The target is a manganese transport regulator from Aerococcaceae, a member of a family of metal-sensing bacterial transcription factors.

Target sequence: MKKSQSQEDYLKFIHEAGHGQYVSNKEIATGLNVAPPSVSEMITKLAQEGLVAYKPYSGAMLTPQGQKLAIELVRKHEIWEYFLEHKLGYTKTEVHELAELLEHATSTDLANRLAAYIQYPEG

The site is mostly helical, with neighbouring loops and the C-terminal tail at its edges. The binder is an antibody Fv with a heavy chain (HC) and a light chain (LC).

Starting design: VH: QVQLVQSGAEVKKPGASVKVSCKAFGYSLSRLLIHWVRQAPGQGLEWVGWINIDSGETNYAQKFQGRVTMTRDTSISTAYMELSRLRSDDTAVYYCARSSTMSNYFRIWGQGTMVTVSS VL: DIQMTQSPSSVSASVGDRVTIACRASESINIDLNWYQQRPGKAPQLLIYAADYLRSGVPSRFSGSGSGTDFTLTINSLQPEDFATYYCQQGIRLQSTFGGGTKLEIK

A model of the two together, with the target as the first chain:
């Protein structure tokens, strides 16, 4: 199942901001810098796909399926940050922004091959 | 390559304080948390809290609130845990462990520091 | 605080056996359940994160499953190096609770 960059941004934000709890639509709108109607529309779509659970007045929380996708995005992000900093010499402030872009273009297969090639420390 | 090295064993009397250090080597990730986890002899693991190395933000388990203070010195990549008003049931091995701010599992652990509290 | 109940507290098994260890959370933790192996005198080592993801380098005879409140760790075809104590850990809300541990002894 192919997810858009916008869908991936929502899943990752809900994972990071919620820490396993509901994230309000207001928090999502502020954190992603999007209009509230856009948040409502995307949360409905993600819920229809089984990736979030929506609760009136509480917002959205990741389902097990949604959280697996978010965890994989976090893994891709962390592999890219390591590579950019440790192998290419980018600064800590530069690597976050670059990894945010690169994670969306990275398949799981690519991430696995990259991690192996750079000897990514699982620690 | 990436490892955490802790300070040596400590023997303390009840009522004293102890400060354990955890020095990080080879770490390259931003947004790191250093957790402290203790294990009394023959017992299980108990989470004490974490410190964000970059910001200095802390989060303590309720049981330790008011007795634990976590600090860091970013210039030497070192985190500290200080536990005050020690009592005999604080006798344990104290581990530091590392996670990211985005995932709460511990990929790297220090070797542990034995803290013994006895008269 | 979320309570983690781990069972059994100990198990004695032979090389080649299948061992299953259970962990139950007092409330739903989604998939934020991790498994650690601790050998005598050593620090714990991560085996499985997010319920069923194997850490790189962990043998495929280890597997995890579950979501919500009930989780299991399974070791298929136990090897001599698998002697250790195993702990589950929940990581929801950037907090942590460990199970009581399961000591795996070889006959």
């Amino acid at each position: 199942m192919k997810k858009s960059q916008s869908q991936e941004d929502y899943l990752k934000f809900i994972h990071e901001a919620g820490h396993g709890q509901y994230v309000s639509n207001k928090e999502i709108a502020t954190g992603l810098n999007v209009a509230p109607p856009s948040v409502s529309e995307m949360i409905t779509k993600l819920a229809q796909e089984g990736l979030v659970a929506y609760k009136p007045y509480s917002g959205a929380m990741l389902t097990p399926q949604g959280q697996k996708l978010a965890i994989e995005l976090v893994r891709k992000h962390e592999i890219w940050e390591y590579f950019l900093e440790h192998k290419l010499g980018y600064t800590k402030t530069e690597v976050h922004e670059l990894a945010e872009l690169l994670e969306h273009a990275t398949s799981t297969d690519l991430a696995n091959r990259l991690a192996a090639y750079i000897q990514y420390p699982e620690g | 390559q990436v490892q955490l090295v802790q300070s040596g064993a400590e023997v303390k009397k009840p009522g004293a304080s102890v400060k354990v250090s955890c020095k990080a080597f080879g770490y390259s990730l931003s947004r790191l948390l250093i957790h402290w986890v203790r294990q009394a002899p023959g017992q299980g693991l108990e989470w004490v809290g974490w410190i964000n190395i970059d910001s200095g933000e802390t989060n303590y388990a309720q049981k330790f609130q008011g007795r634990v203070t976590m600090t860091r010195d970013t210039s030497i990549s070192t985190a500290y845990m200080e536990l005050s008003r020690l009592r005999s049931d604080d006798t344990a091995v104290y581990y530091c462990a590392r996670s990211s701010t985005m995932s709460n599992y511990f990929r790297i652990w220090g070797q542990g520091t034995m803290v013994t509290v006895s008269s | 605080d979320i309570q983690m109940t781990q069972s059994p507290s100990s198990v004695s098994a032979s090389v080649g056996d299948r061992v299953t260890i259970a962990c139950r959370a007092s409330e739903s933790i989604n998939i934020d359940l991790n498994w650690y192996q601790q050998r005598p005198g050593k620090a714990p080592q991560l085996l499985i994160y997010a319920a069923d993801y194997l850490r790189s380098g962990v043998p495929s005879r280890f597997s995890g499953s579950g979501s919500g409140t009930d989780f299991t760790l399974t070791i298929n075809s136990l090897q001599p190096e698998d002697f250790a104590t195993y702990y589950c850990q929940q990581g929801i809300r950037l907090q942590s609770t460990f199970g009581g541990g399961t000591k795996l002894e070889i006959k």

Residues are numbered sequentially along each chain, not by an antibody scheme. Every structure and outcome here is a prediction, and none rests on a binding measurement.

At the start, the LC covers target P64, Q67, K68 and I71, and its CDR3 meets the target loop from H19 to Q21. The HC reaches target H15, E16, V74, E78, E81 and H96, as well as the tail from P121 to G123. Each candidate is made from, and compared with, the best design so far, called the working design.

## Candidate 1: HC R31→M

With HC R31→M, in CDR1, the antibody is predicted to bind worse. The arginine hydrogen-bonds to target H96 and lies against it, whereas methionine only grazes it. The hydrogen bond from HC S30 to target E81 and the packing of HC V2 on target P121 also go, although LC R55 gains a bond to the target E122 backbone. A long polar side chain probably suits this spot better than a hydrophobic one, and arginine stays.

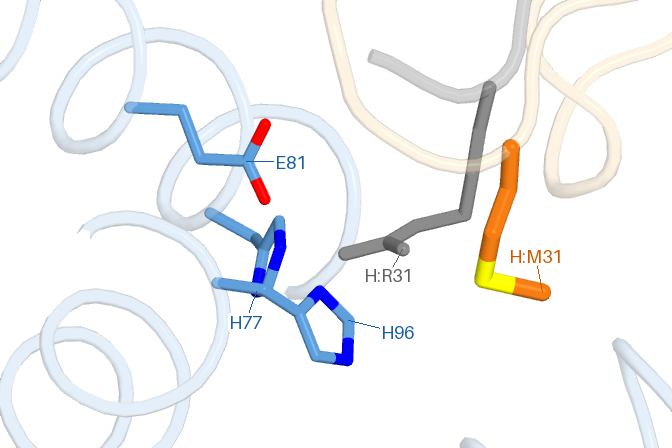
HC R31→M, with the old side chain in gray, the new one in orange, and target H77, E81 and H96 in blue. Throughout, dashed lines are the polar contacts of just the one model drawn; the text counts only contacts that most of the models share.

## Candidate 2: HC R98→K

The CDR3 mutation HC R98→K is predicted to be harmless. Arginine has no steady target contact here, while lysine hydrogen-bonds to the backbone of target G123. Meanwhile HC S30 loses its bond to target E81. The swap preserves the positive charge but brings no net gain, and it is not kept.

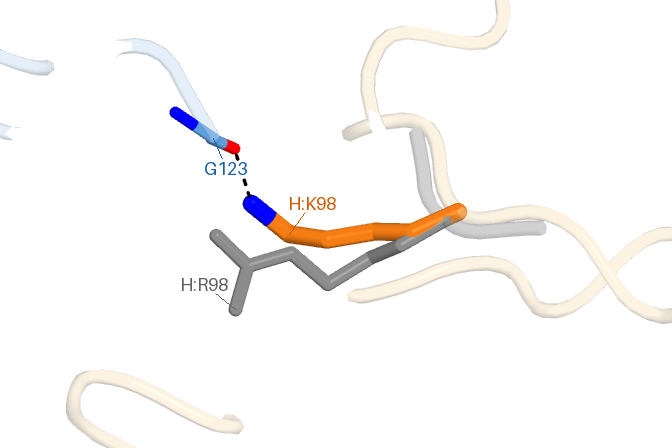
HC R98→K beside target G123.

## Candidate 3: HC M102→N + HC R107→H + LC N30→L

The modelled interface deteriorates with HC M102→N + HC R107→H + LC N30→L. HC N102 retains methionine's backbone bond to target H15 and its packing against E16 and V74, and adds a hydrogen bond to E16. HC H107 rests on the target's tail but lacks arginine's salt bridge to target E78. LC L30 touches target P64 and Q67 without asparagine's hydrogen bonds to Q67 and the L62 backbone.

The lost polar contacts plausibly outweigh the gains, though no single mutation can be blamed. All three are dropped.

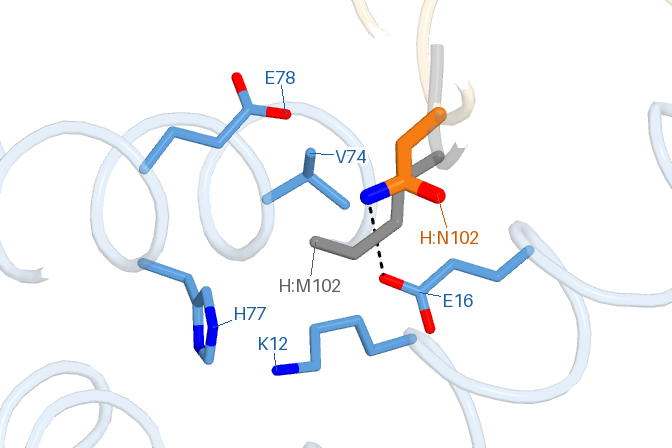
HC M102→N among target K12, E16, V74, H77 and E78.

## Candidate 4: LC N30→Y + LC D52→Y + LC Y53→E

LC N30→Y + LC D52→Y + LC Y53→E is strongly disfavored by the calculation. The antibody can no longer be placed reliably, so only the old contacts can guide us. LC N30 bonds to target L62 and Q67, LC D52 forms a salt bridge with target K68, and LC Y53 leans on that same lysine. Replacing them together may disrupt the whole patch, and the set is discarded.

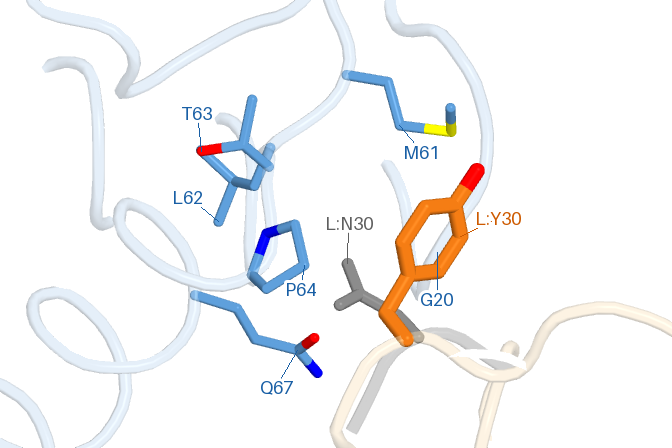
LC N30→Y with target L62, P64, Q67 and their neighbours.

## Candidate 5: LC N30→E

With LC N30→E alone, the design is predicted to bind far worse. Again no trustworthy complex emerges. Asparagine's compact amide can donate a hydrogen bond to the backbone of target L62 while fitting against P64 and bonding to Q67. Glutamate is longer and charged, and its side chain cannot donate. Leucine and tyrosine also lack the amide, so a need for it fits all three replacements, although only glutamate is tested in isolation. Asparagine stays.

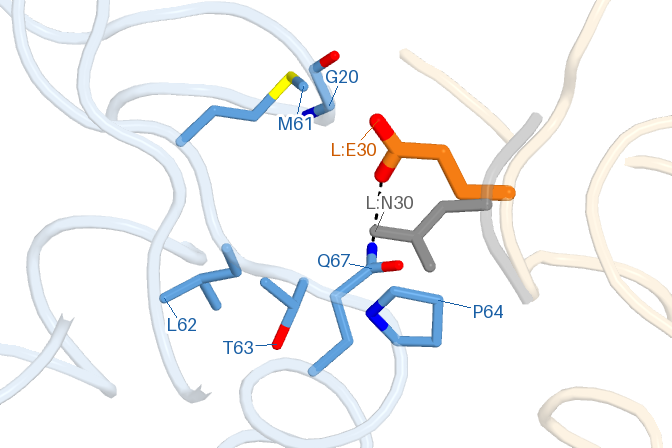
LC N30→E with target G20, M61, L62, T63, P64 and Q67.

## Candidate 6: LC R93→N

LC R93→N, in CDR3, leaves the modelled interaction about as strong as before. Either residue lies against target Q21 and forms a backbone-to-backbone hydrogen bond with target H19. Such a bond needs no particular side chain, which probably explains the tolerance. The working design is unchanged.

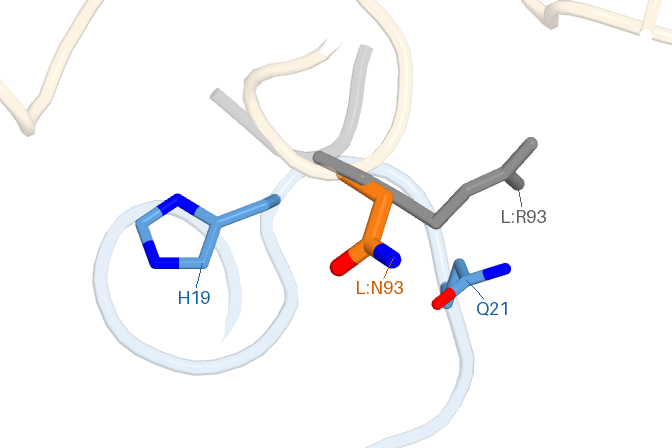
LC R93→N next to target H19 and Q21.

## Candidate 7: HC S30→N

The calculation neither favors nor disfavors HC S30→N, in CDR1. Serine's hydrogen bond to target E81 gives way to asparagine packing against target K92 and bonding to its backbone. LC R55 also picks up the backbone of target E122. This looks like an even exchange of polar partners, and serine is retained.

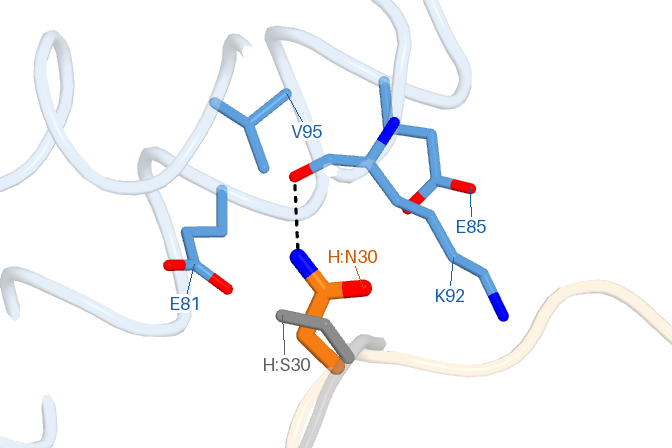
HC S30→N near target E81, E85, K92 and V95.

## Candidate 8: LC R55→H + LC R93→G + LC L94→M

Together, LC R55→H + LC R93→G + LC L94→M are predicted to be harmless. LC position 55, in CDR2, only brushes the target's tail with either side chain. LC G93 gives up packing on target Q21, which LC I92 now touches, yet keeps the backbone bond to target H19. LC M94 rests on H19 as leucine does. This supports the idea that LC position 93 works mainly through its backbone. None of the three is adopted here.

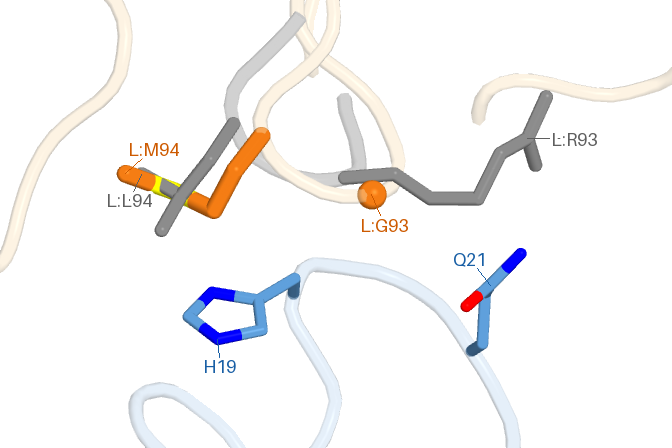
LC R93→G + LC L94→M beside target H19 and Q21.

## Candidate 9: HC L29→S

The modelled interface holds steady with HC L29→S, in CDR1. Leucine only skims target E78 and Y120, and serine has no lasting contact. Target E81 takes a hydrogen bond from HC Y27 in place of HC S30, and HC R107 gains one to the target G123 backbone. Leucine apparently offers little to lose, but the mutation gains nothing and is set aside.

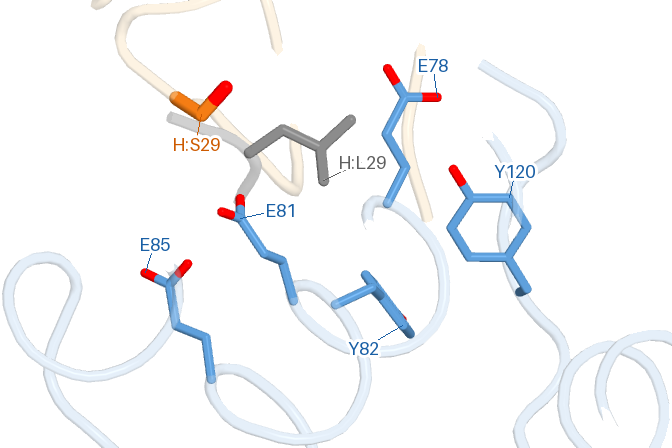
HC L29→S with target E78, E81, Y82, E85 and Y120.

## Candidate 10: HC S28→T + LC R93→N + LC L94→M

Predicted binding hardly changes with HC S28→T + LC R93→N + LC L94→M. In CDR1, HC T28 makes only glancing contact with target E85 and H86, as serine does, and also grazes K92. The LC replacements preserve the contacts with target H19 and Q21. The bond from HC S30 to target E81 again disappears without evident cost, suggesting that it is dispensable. The starting sequence remains the working design.

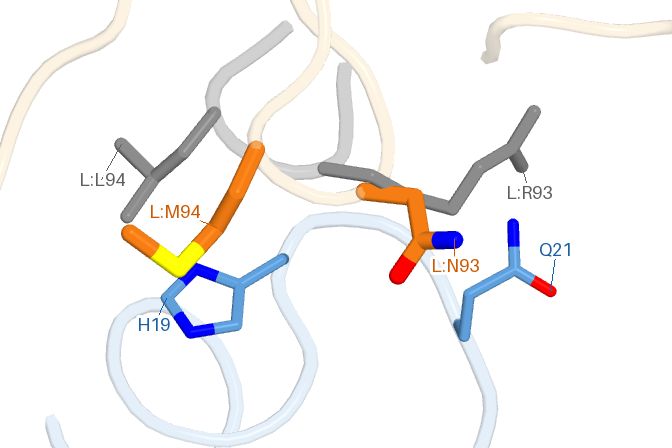
LC R93→N + LC L94→M with target H19 and Q21.

## Candidate 11: LC Y53→F

The modelled interface improves with LC Y53→F, in CDR2. Both rings lie against target K68, so that contact does not require the hydroxyl. Nearby, LC Y49 and LC A50 now pack against target I71. Removing the hydroxyl may let this region settle closer to a hydrophobic part of the helix, though the ring's own contact does not explain the gain. The mutation enters the working design.

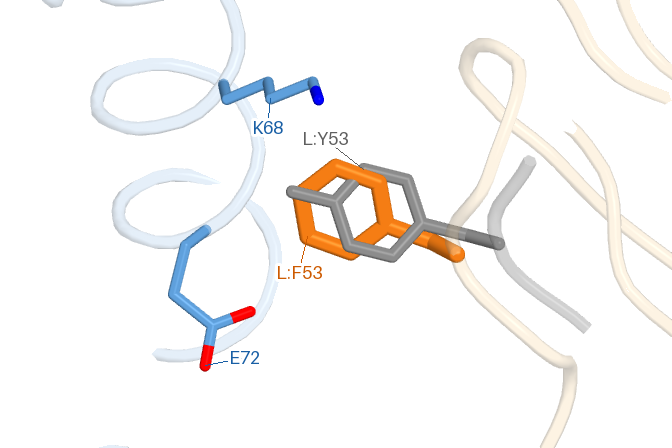
LC Y53→F beside target K68 and E72.

## Candidate 12: HC L29→F + HC S100→R + LC L94→M

Adding HC L29→F + HC S100→R + LC L94→M gives a design that is predicted to bind better. Where HC L29 scarcely reaches target G123, phenylalanine packs against Y82, Y120, P121 and G123, spanning helix and tail. In CDR3, HC R100 replaces serine's hydrogen bond to target E78 with a salt bridge and packing. LC M94 keeps leucine's contact with target H19.

Elsewhere, the HC S28 backbone gains a bond to target K92, while HC S30 loses its bond to target E81, and HC R107 and LC N30 shed some packing. The aromatic contact and the new charge pair are likely contributors, since LC M94 also appears in neutral combinations, but neither is isolated. All three mutations are carried forward.

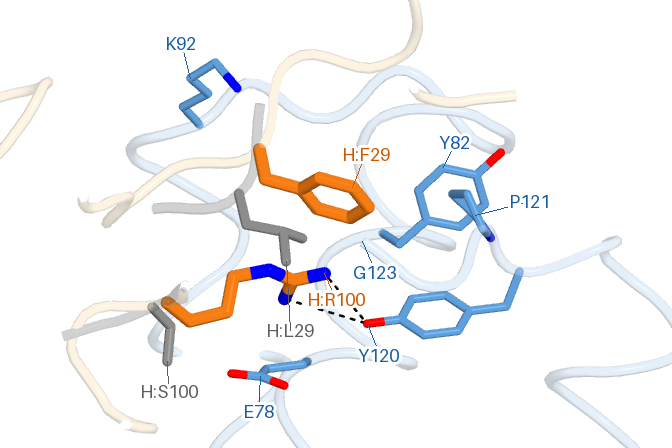
HC L29→F + HC S100→R with target E78, Y82, K92, Y120, P121 and G123.

## Candidate 13: LC D32→N

LC D32→N, in CDR1, is predicted to be harmless. In the working design the aspartate is only just in reach of target Q67, whereas asparagine hydrogen-bonds to it. A new hydrogen bond may do little more than replace one to water, which could explain the lack of benefit. Aspartate stays.

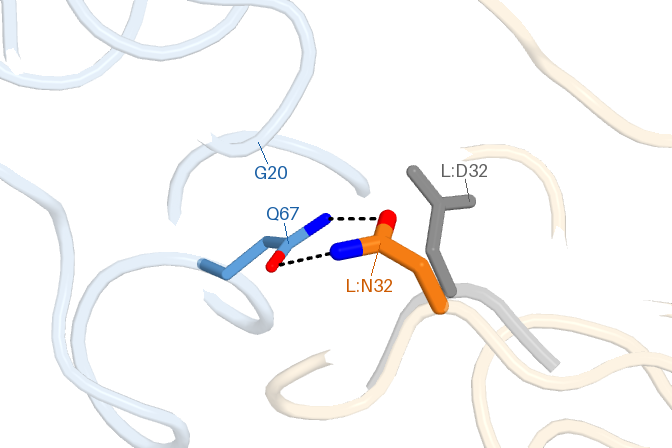
LC D32→N near target G20 and Q67.

## Candidate 14: HC S28→T

With HC S28→T, the modelled interaction gets neither stronger nor weaker. Both residues bond to target K92 through their own backbone, and threonine's extra methyl group finds no new partner. The mutation is not kept.

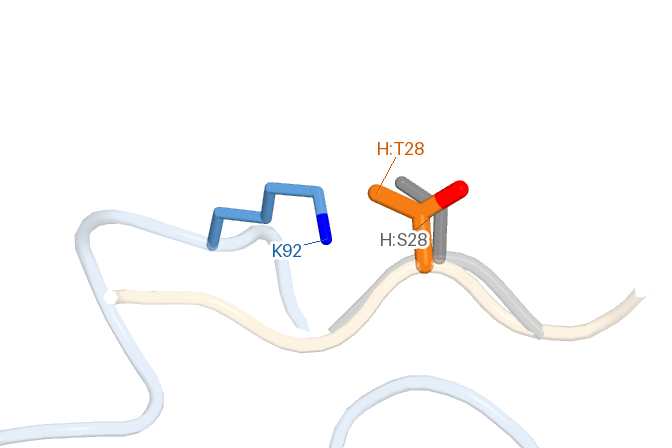
HC S28→T beside target K92.

## Candidate 15: HC F29→L + HC S103→Y + LC D32→E

The modelled interaction gets weaker with HC F29→L + HC S103→Y + LC D32→E. Back as leucine, HC position 29 loses its packing against target Y82, Y120, P121 and G123, and HC R98 loses a bond to the G123 backbone. The other two positions, previously marginal, gain contacts. HC Y103, in CDR3, lies against target I71 and V74 and bonds to the I71 backbone, while LC E32 bonds to and packs against target Q67.

Losing the phenylalanine plausibly outweighs these gains, although the larger side chains may carry costs of their own. The set is dropped.

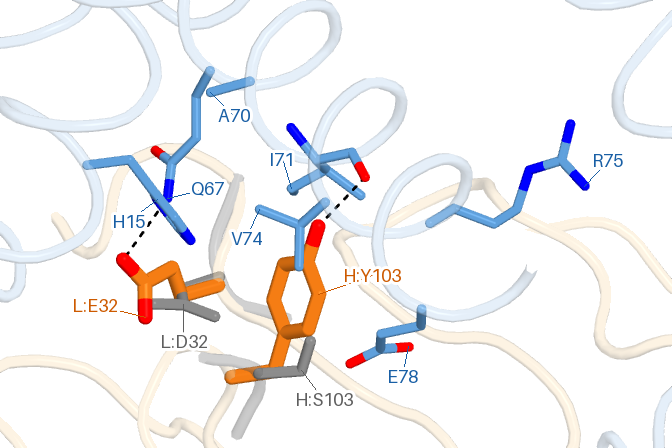
HC S103→Y + LC D32→E with target Q67, I71, V74 and surrounding residues.

## The final design

The best design overall is candidate 12, which is predicted to bind better than the start. It carries HC L29→F + HC S100→R + LC Y53→F + LC L94→M.

Final sequence: VH: QVQLVQSGAEVKKPGASVKVSCKAFGYSFSRLLIHWVRQAPGQGLEWVGWINIDSGETNYAQKFQGRVTMTRDTSISTAYMELSRLRSDDTAVYYCARSRTMSNYFRIWGQGTMVTVSS VL: DIQMTQSPSSVSASVGDRVTIACRASESINIDLNWYQQRPGKAPQLLIYAADFLRSGVPSRFSGSGSGTDFTLTINSLQPEDFATYYCQQGIRMQSTFGGGTKLEIK

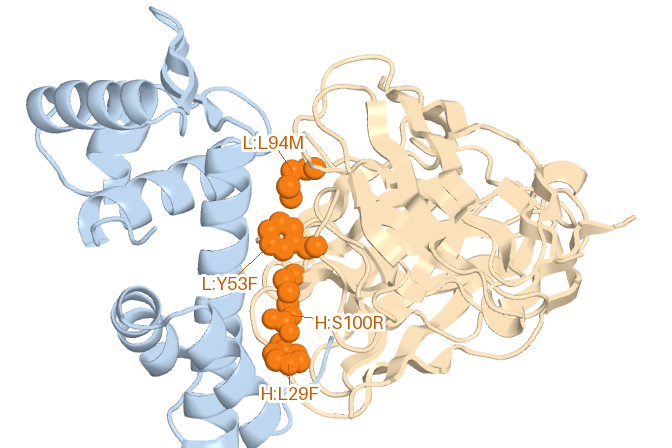
The whole final complex, with the target in pale blue, the binder in pale orange and the side chains that differ from the start as orange spheres.

## What this target wants

On the HC, the predictions favor positive charge facing the acidic helix. In the final model, HC R100 and R107 pair with target E78, and HC R31 pairs with target E81. They also favor an aromatic ring at HC 29, against target Y82 and the tail, although the evidence for HC 100, HC 107 and this ring comes from combined mutations. HC M102 adds packing against target E16 and V74.

On the LC, they favor a small neutral amide at position 30, bonding to target L62 and Q67, and phenylalanine over tyrosine at 53. The hydrophobic LC I31 and F53 cover target K68 and I71, while the acidic LC D52 pairs with the lysine's charge. HC 28 and 30 and LC 93 and 94 tolerate the replacements tried.

The predictions argue most clearly against glutamate at LC 30 and methionine at HC 31. They also disfavor combinations that give up LC N30, the salt bridges or the HC F29 ring, even when new contacts appear elsewhere.